# Design review: a nanobody against an Actinomycetota ATP-binding protein

The target was an ATP-binding protein from Actinomycetota: MEVKIGVTDSPRELVFASAQTPAEVEKLVADALSGEPAVLSLTDEKGRRYLVQSARIAYVEIGAADSRRVGFGVVGSEATR

The starting nanobody, numbered sequentially along its chain, was: QVQLVESGGGLVQAGGSLRLSCTASGYDFRRLLMAWYRQAPGKERELVAAITGGGNTNYADSVKGRFTISRDNTKNTVSLQMDSLKPEDTAVYYCNALAMNSEKGRLELFWGQGTQVTVSS

This is the structural model for those sequences.
């Protein structure tokens, strides 16, 4: 599952493959927005951790269809975020 | 849908103070990341300050020490206290909320209509 994170003051988007379910990622992001953790910590399929200060989150997209369009983008339609 | 209503803009002399306020509705306020952005004529919109539901903050370097973002979760209000104002702070200030849309699996941005702040020399 692909996750994209935009960070304030950075032009770069963080993009990685998460082994967590969409619901698990949604909960972690929602907790970060509520301020429970000061840092959002997500882990990719290879165990790399991505740390973002909760107050610097600009956007998160979970299960973005543009990553290869496997499942619904393979038929040639453009699948962007 | 999150709805945002701003107030508190106006004209102020350099060195003065102004307090912006924004009330949010249509979502659980404690789950919103609230922010103020500003846009001066001919410039891109830039972050001024952000605050999580629990009070973690982030400030643009240009306003650190002069501006304070705060929130009142009982009134669903975020405020920006602006002290030591400079003419370069002149801009339209926008209230912004970031909310989780679980049906779409992404955060969504919501914007207020903007309030003008003008700092005269």
């Amino acid at each position: 599952m692909e996750v994209k994170i935009g960070v304030t003051d950075s032009p770069r988007e963080l993009v990685f493959a998460s082994a967590q379910t969409p619901a698990e990622v949604e909960k972690l992001v929602a907790d970060a927005l509520s301020g429970e953790p000061a840092v959002l910590s997500l882990t990719d399929e290879k165990g790399r951790r991505y740390l973002v200060q909760s107050a610097r989150i600009a956007y998160v997209e979970i299960g973005a269809a543009d990553s290869r369009r496997v499942g619904f983008g393979v038929v040639g339609s453009e699948a962007t975020r | 849908q999150v709805q945002l209503v701003e107030s508190g803009g106006g004209l102020v002399q350099a060195g003065g103070s102004l307090r912006l306020s924004c009330t949010a509705s249509g979502y659980d306020f404690r789950r919103l990341l609230m922010a103020w952005y500003r846009q001066a004529p001919g410039k891109e919109r830039e972050l001024v300050a952000a605050i999580t539901g629990g009070g973690n903050t982030n400030y643009a370097d240009s306003v650190k020490g002069r501006f304070t973002i705060s929130r009142d979760n009982t009134k669903n209000t975020v405020s920006l206290q602006m002290d030591s104002l400079k003419p370069e702070d002149t801009a339209v200030y926008y209230c912004n909320a970031l909310a989780m849309n679980s049906e779409k699996g992404r955060l969504e941005l919501f914007w207020g209509q903007g309030t003008q702040v003008t700092v005269s020399s």

All structures and binding outcomes described here were computed rather than measured.

## 1. Leu98Met + Ala99Lys

The Leu98Met + Ala99Lys swaps in CDR3 enhanced predicted affinity for the target. The starting nanobody had no reliable binding pose, whereas this variant did. Its Met98 rested against target Leu33, Ile57 and Ala58, where a helix lay beside the start of a strand, and its Lys99 only grazed target Leu33.

A flexible, nonpolar methionine plausibly suited that hydrophobic patch, but the swaps came together and neither could take sole credit. The variant became the reference.

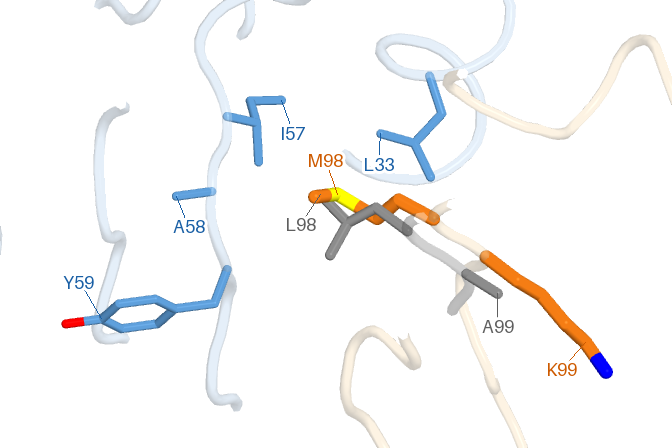
Leu98Met + Ala99Lys beside target Leu33, Ile57, Ala58 and Tyr59, with old side chains in gray, new ones in orange and target residues in blue. Dashes in these pictures mark polar contacts in a single prediction; some don't hold up in repeat predictions, and the text doesn't count them.

## 2. Lys104Leu

In comparison to the reference, the binder carrying Lys104Leu showed essentially no change in predicted affinity. Neither lysine nor leucine at this CDR3 position kept up contact with the target, which probably explained why trading a positive charge for a hydrophobic group mattered so little. The swap was not kept.

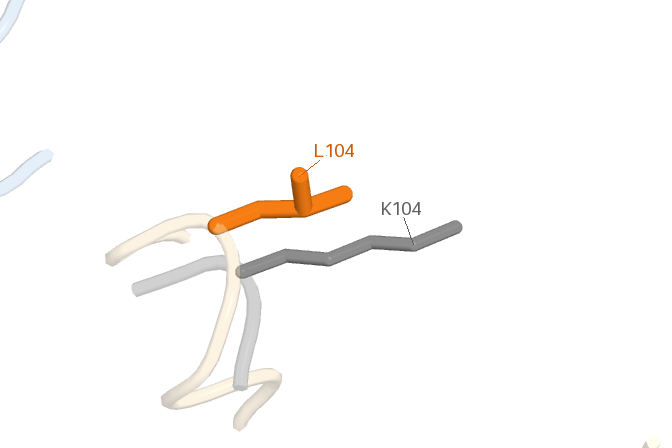
Lys104Leu, with no target residue near enough to be drawn.

## 3. Gly105Tyr

With Gly105Tyr swapped in, the nanobody was predicted to bind much like the reference. Gly105 in CDR3 had formed a backbone hydrogen bond with the backbone of Ile62 in the target strand. Tyrosine preserved that bond and added packing against target Pro22, Glu26 and Ile62.

There was evidently room for a ring, yet the added contact brought no clear benefit. The useful feature here may have been the main chain, which both residues supplied. The reference kept Gly105.

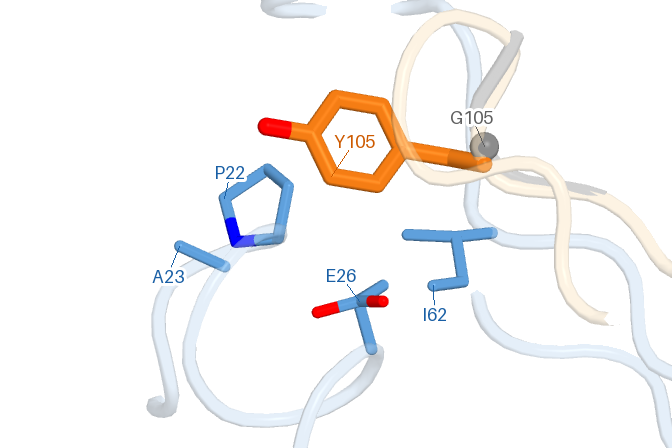
Gly105Tyr beside target Pro22, Ala23, Glu26 and Ile62.

## 4. Asn56Ser + Met98Leu

The Asn56Ser + Met98Leu swaps sharply reduced predicted affinity. In the reference, Asn56 in CDR2 had lain against target Ala38, and Met98 against target Leu33, Ile57 and Ala58. The variant could no longer be placed on the target with confidence.

Leu98 had also been present in the starting design, suggesting that branched leucine fitted the patch less well than methionine. A cost from Ser56 could not be excluded, however. Both swaps were dropped.

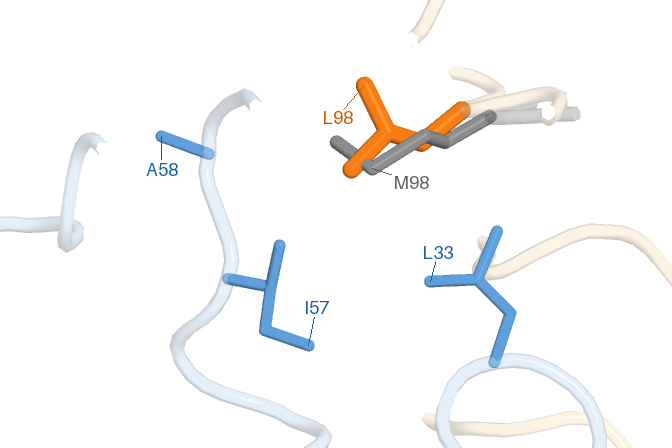
Met98Leu beside target Leu33, Ile57 and Ala58.

## 5. Gly53Asn + Gly54Tyr + Ser102Ala

Compared with the reference, the binder carrying Gly53Asn + Gly54Tyr + Ser102Ala showed a large loss of modelled affinity. The CDR2 residues Gly53 and Gly54 had made backbone-to-backbone hydrogen bonds with target Leu33 and Ser34, respectively, at the end of the helix. Ser102 in CDR3 had merely brushed target Glu26. No dependable pose remained after the swaps.

Glycine permits close approach and backbone angles that other residues resist, so a disturbed CDR2 turn was a reasonable explanation, although no swap was isolated. The reference stood.

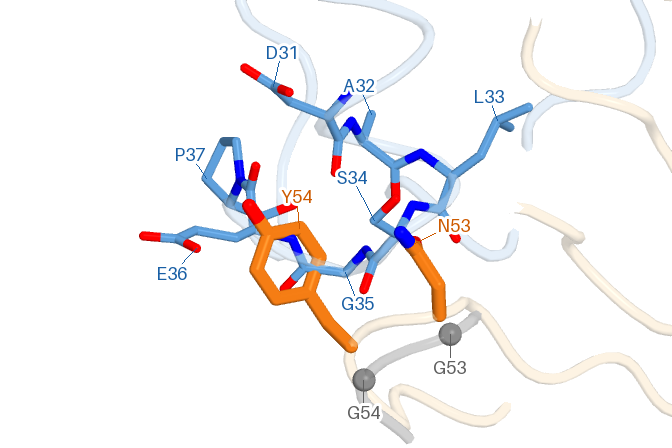
Gly53Asn + Gly54Tyr laid onto the reference pose, near target Asp31 through Pro37.

## 6. Gly105Ala + Leu107Asn

Swapping in Gly105Ala + Leu107Asn left a much weaker predicted binder. Both CDR3 positions had lined the target strand, with Gly105 bonded to the backbone of target Ile62 and Leu107 packed against target Tyr59 and Val60. The variant had no convincing binding mode.

Since position 105 had already tolerated tyrosine, suspicion fell more on replacing hydrophobic Leu107 with polar asparagine, though the pair did not prove this. Neither swap was carried forward.

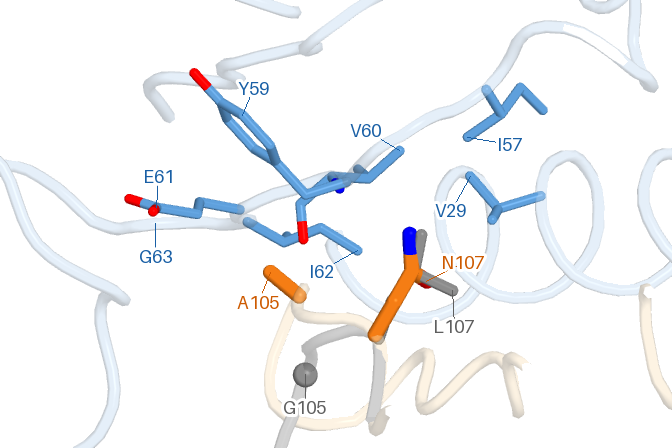
Gly105Ala + Leu107Asn overlaid on the reference pose, with target residues including Tyr59, Val60, Glu61 and Ile62.

## 7. Arg31Tyr + Asn56Gly + Lys104Leu

The Arg31Tyr + Asn56Gly + Lys104Leu combination enhanced computed affinity. Arg31 in CDR1 had only skimmed target Leu33 and Ser34, whereas Tyr31 settled against the helix at target Ala30 and Ser34. Binder position 56 exchanged its packing on target Ala38 for a faint touch on target Ala55. Leu104 made no lasting contact, and Met98 lost its packing against target Leu33.

An aromatic ring covering small helix residues offered a plausible source of the gain, especially as Lys104Leu alone had been neutral. Extra backbone freedom from Gly56 might also have helped. The variant became the reference, with all three swaps.

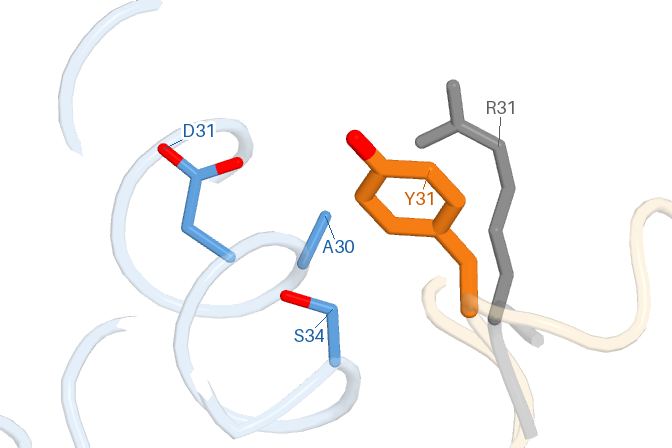
Arg31Tyr beside target Ala30, Asp31 and Ser34.

## 8. Tyr31Asp

Relative to the new reference, the binder carrying Tyr31Asp showed a steep loss of predicted affinity. The ring's packing on target Ala30 and Ser34 gave way to marginal contact with target Leu33 and Ser34. Binder Met100 also lost its packing on target Ala30.

Aspartate is short and costly to remove from water, so it probably could not cover this part of the helix as tyrosine had. The reference retained Tyr31.

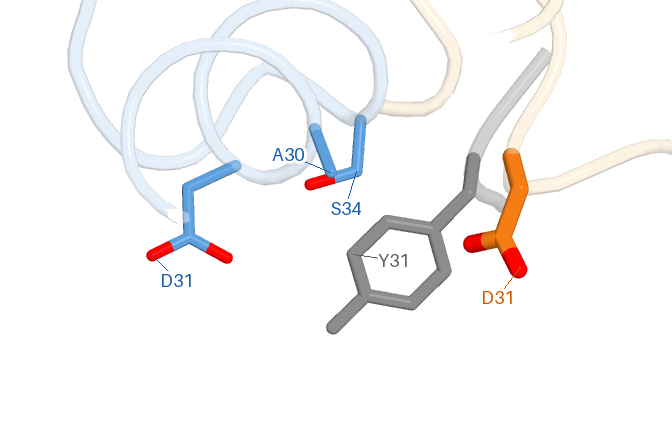
The binder's Tyr31Asp swap beside target Ala30, Asp31 and Ser34.

## 9. Leu33Arg + Gly56Ser + Met98Leu

With Leu33Arg + Gly56Ser + Met98Leu swapped in, the nanobody ended up a far weaker binder in the predictions. Its own Leu33, in CDR1, had packed against target Leu33 and Ala55. Gly56 had lightly touched target Ala55, and Met98 had rested on target Ile57 and Ala58. No trustworthy pose emerged for the variant.

Arginine would have brought charge into a nonpolar contact. However, Ser56 and Leu98 had already accompanied a large loss in variant 4, so its separate effect was unknown. All three swaps were discarded.

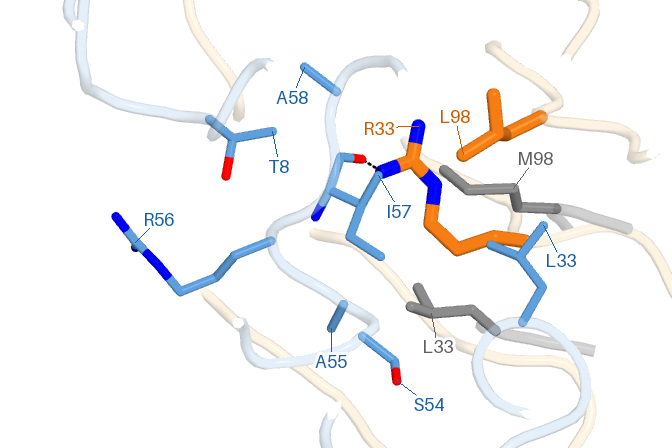
The binder's Leu33Arg + Met98Leu swaps with target Thr8, Leu33 and Ser54 through Ala58.

## 10. Tyr31Arg + Gly54His

The Tyr31Arg + Gly54His swaps greatly reduced expected affinity. Tyr31 had covered target Ala30 and Ser34, while Gly54 had bonded to the backbone of that same serine. With both replaced, the binder's placement became uncertain.

Arg31 had been compatible with a defined pose in the earlier reference, which hinted that histidine in the CDR2 turn was the more disruptive change. Losing the tyrosine may have added to the cost. The reference was unchanged.

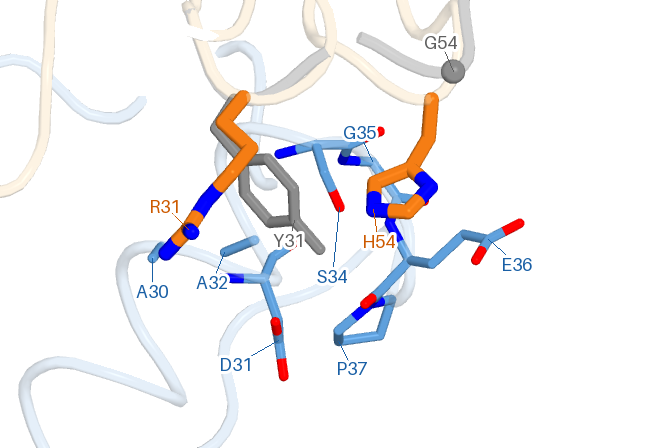
Tyr31Arg + Gly54His laid onto the reference pose, with target residues including Ala30, Ser34, Gly35 and Glu36.

## 11. Arg106Ser

In comparison to the reference, the binder carrying Arg106Ser showed a large drop in computed affinity. Arg106 in CDR3 had lain against Glu61 in the target strand, and this swap alone left the complex without a reliable pose.

Serine lacks both the reach and the positive charge of arginine. Either could have mattered beside a glutamate, although the modelled contact was packing and did not establish a salt bridge. Arg106 stayed.

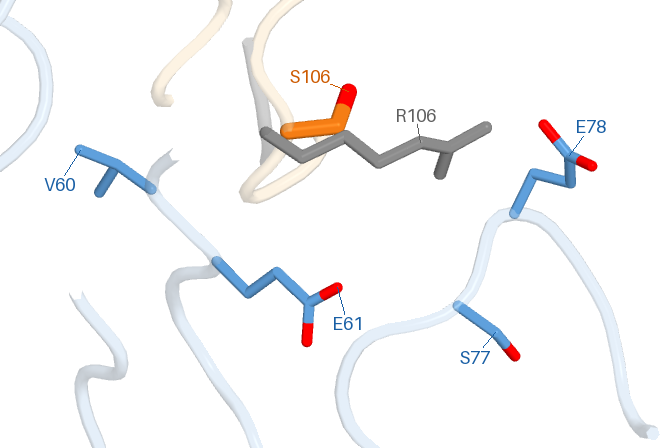
Arg106Ser overlaid on the reference pose, near target Val60, Glu61, Ser77 and Glu78.

## 12. Leu107Tyr

Swapping in Leu107Tyr produced a much weaker predicted binder. Leu107 had packed against target Tyr59 and Val60 while its main chain hydrogen-bonded to that of Val60. The tyrosine variant found no well-defined position on the target.

The larger ring may have crowded the site and kept the backbones from pairing. Together with the less direct evidence from asparagine in variant 6, this suggested a preference for a medium-sized nonpolar side chain. The reference kept Leu107.

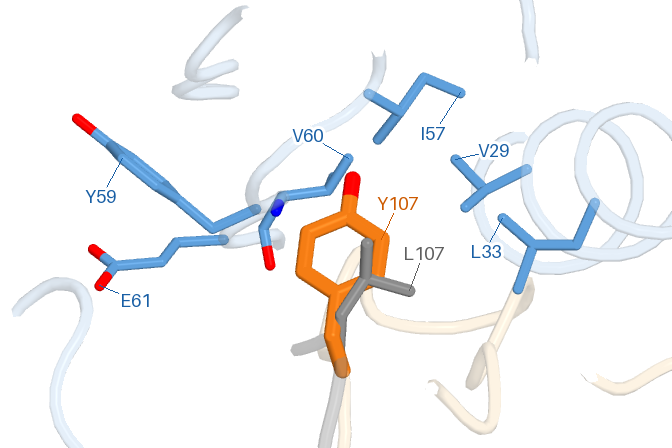
Leu107Tyr laid onto the reference pose, among target Val29, Leu33, Ile57, Tyr59, Val60 and Glu61.

## 13. Tyr31Arg + Gly56Leu + Gly105Ile

The Tyr31Arg + Gly56Leu + Gly105Ile combination severely reduced predicted affinity. In the reference, Tyr31 had met target Ala30 and Ser34, Gly56 had just reached target Ala55, and Gly105 had bonded to the backbone of target Ile62. The variant yielded no credible pose.

Size alone was an unlikely problem at position 105, given the tolerated tyrosine, but isoleucine branches next to the backbone and might have fitted differently. The lost ring at 31 or the added bulk at 56 could equally have been responsible. None of the swaps was kept.

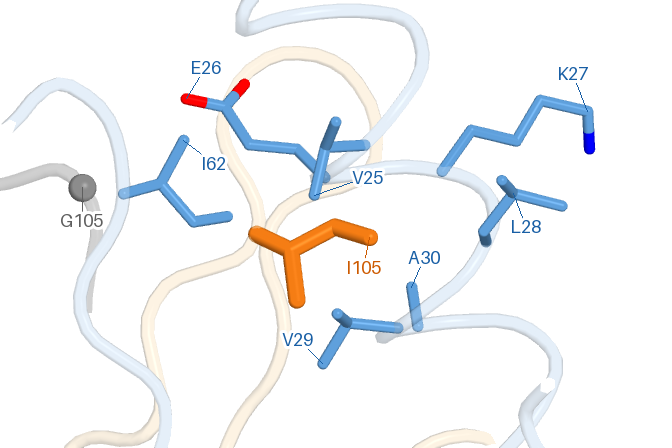
Gly105Ile overlaid on the reference pose, near target Val25 through Ala30 and Ile62.

## 14. Tyr31Ser

Against the reference, the binder carrying Tyr31Ser showed a large loss of modelled affinity. Serine gave up the packing on target Ala30 and Ser34 and made only glancing contact with target Leu33. In CDR2, Thr52 also stopped packing against target Gly35.

Because uncharged serine fared poorly too, the aspartate result was unlikely to reflect charge alone. Both pointed to the value of tyrosine's broad ring, for which a hydroxyl was no substitute. The swap was dropped.

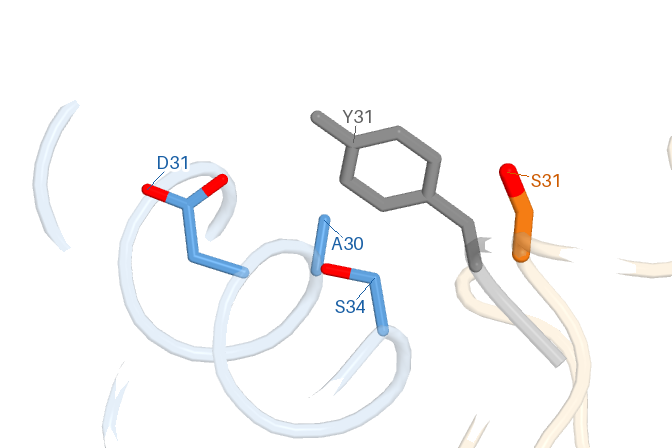
Tyr31Ser beside target Ala30, Asp31 and Ser34.

## 15. Gly54Ile

With Gly54Ile swapped in, the nanobody was expected to bind far more weakly. Gly54 had supplied a backbone hydrogen bond to target Ser34, and the variant could not be confidently positioned.

This isolated a position that had previously changed only alongside others. In line with the tyrosine and histidine variants, it suggested that the turn needed glycine's small size or flexibility to approach the end of the helix. The reference kept Gly54.

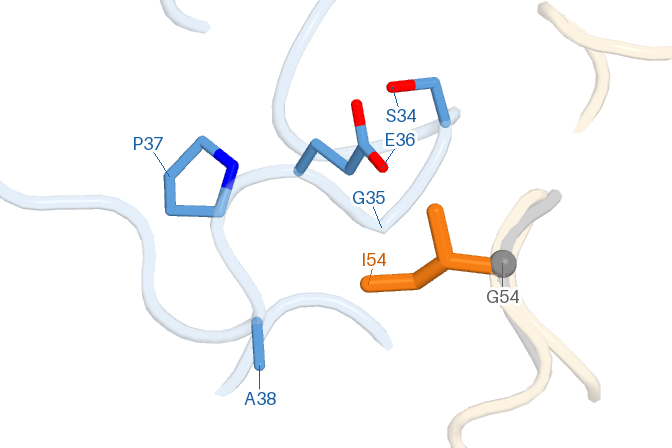
Gly54Ile laid onto the reference pose, near target Ser34 through Ala38.

## 16. Leu109Ala

The Leu109Ala swap enhanced predicted affinity for the target. Neither leucine nor alanine at this CDR3 position made persistent contact with the target, so the contacts did not explain the gain. The variant became the reference.

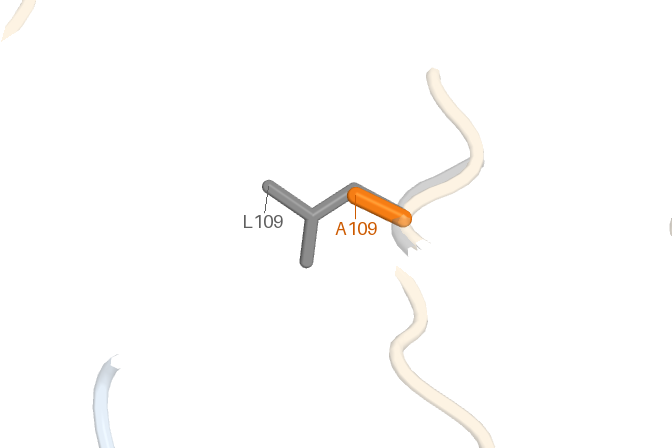
Leu109Ala, with no target residue close enough to appear.

## The best design and what the target favored

The best design overall was variant 16: QVQLVESGGGLVQAGGSLRLSCTASGYDFRYLLMAWYRQAPGKERELVAAITGGGGTNYADSVKGRFTISRDNTKNTVSLQMDSLKPEDTAVYYCNAMKMNSELGRLEAFWGQGTQVTVSS

It carried Arg31Tyr + Asn56Gly + Leu98Met + Ala99Lys + Lys104Leu + Leu109Ala and was predicted to bind far better than the starting nanobody, although confidence in its interface was only moderate.

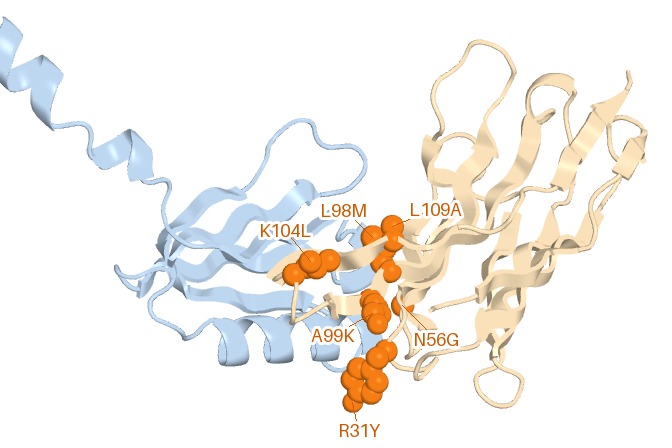
The whole final complex, with the target in pale blue, the binder in pale orange and side chains that differ from the start as orange spheres.

The predictions favored a binder that engaged both the target's Glu26 to Ser34 helix and its Ala58 to Ile62 strand. On the helix, they preferred a broad aromatic side chain at binder position 31, over target Ala30 and Ser34. Nonpolar binder Leu33 met target Leu33, and Met100 lay on target Glu26, Val29 and Ala30. Binder Gly53 and Gly54 bonded to the backbone at the helix end, with direct evidence for glycine only at 54.

Along the strand, they favored backbone pairing through binder positions 105 and 107, a long, positive arginine at 106 beside target Glu61, and leucine at 107. Met98, against target Ala58, was present in every design with a reliable pose, though it was never changed alone. Binder Leu47, Thr52 and Asn58 completed the interface around target Thr8, Gly35 and Ser54 to Arg56, but their preferences went untested.

The clearest things to avoid, by these predictions, were small polar or acidic residues at binder position 31, bulk at 54, serine at 106 and tyrosine at 107. Arginine at 33, leucine at 98 and asparagine at 107 were suspect only from combined swaps. There was more latitude at 104, which accepted leucine, at 105, which accepted tyrosine, and at 109, where alanine was preferred to leucine.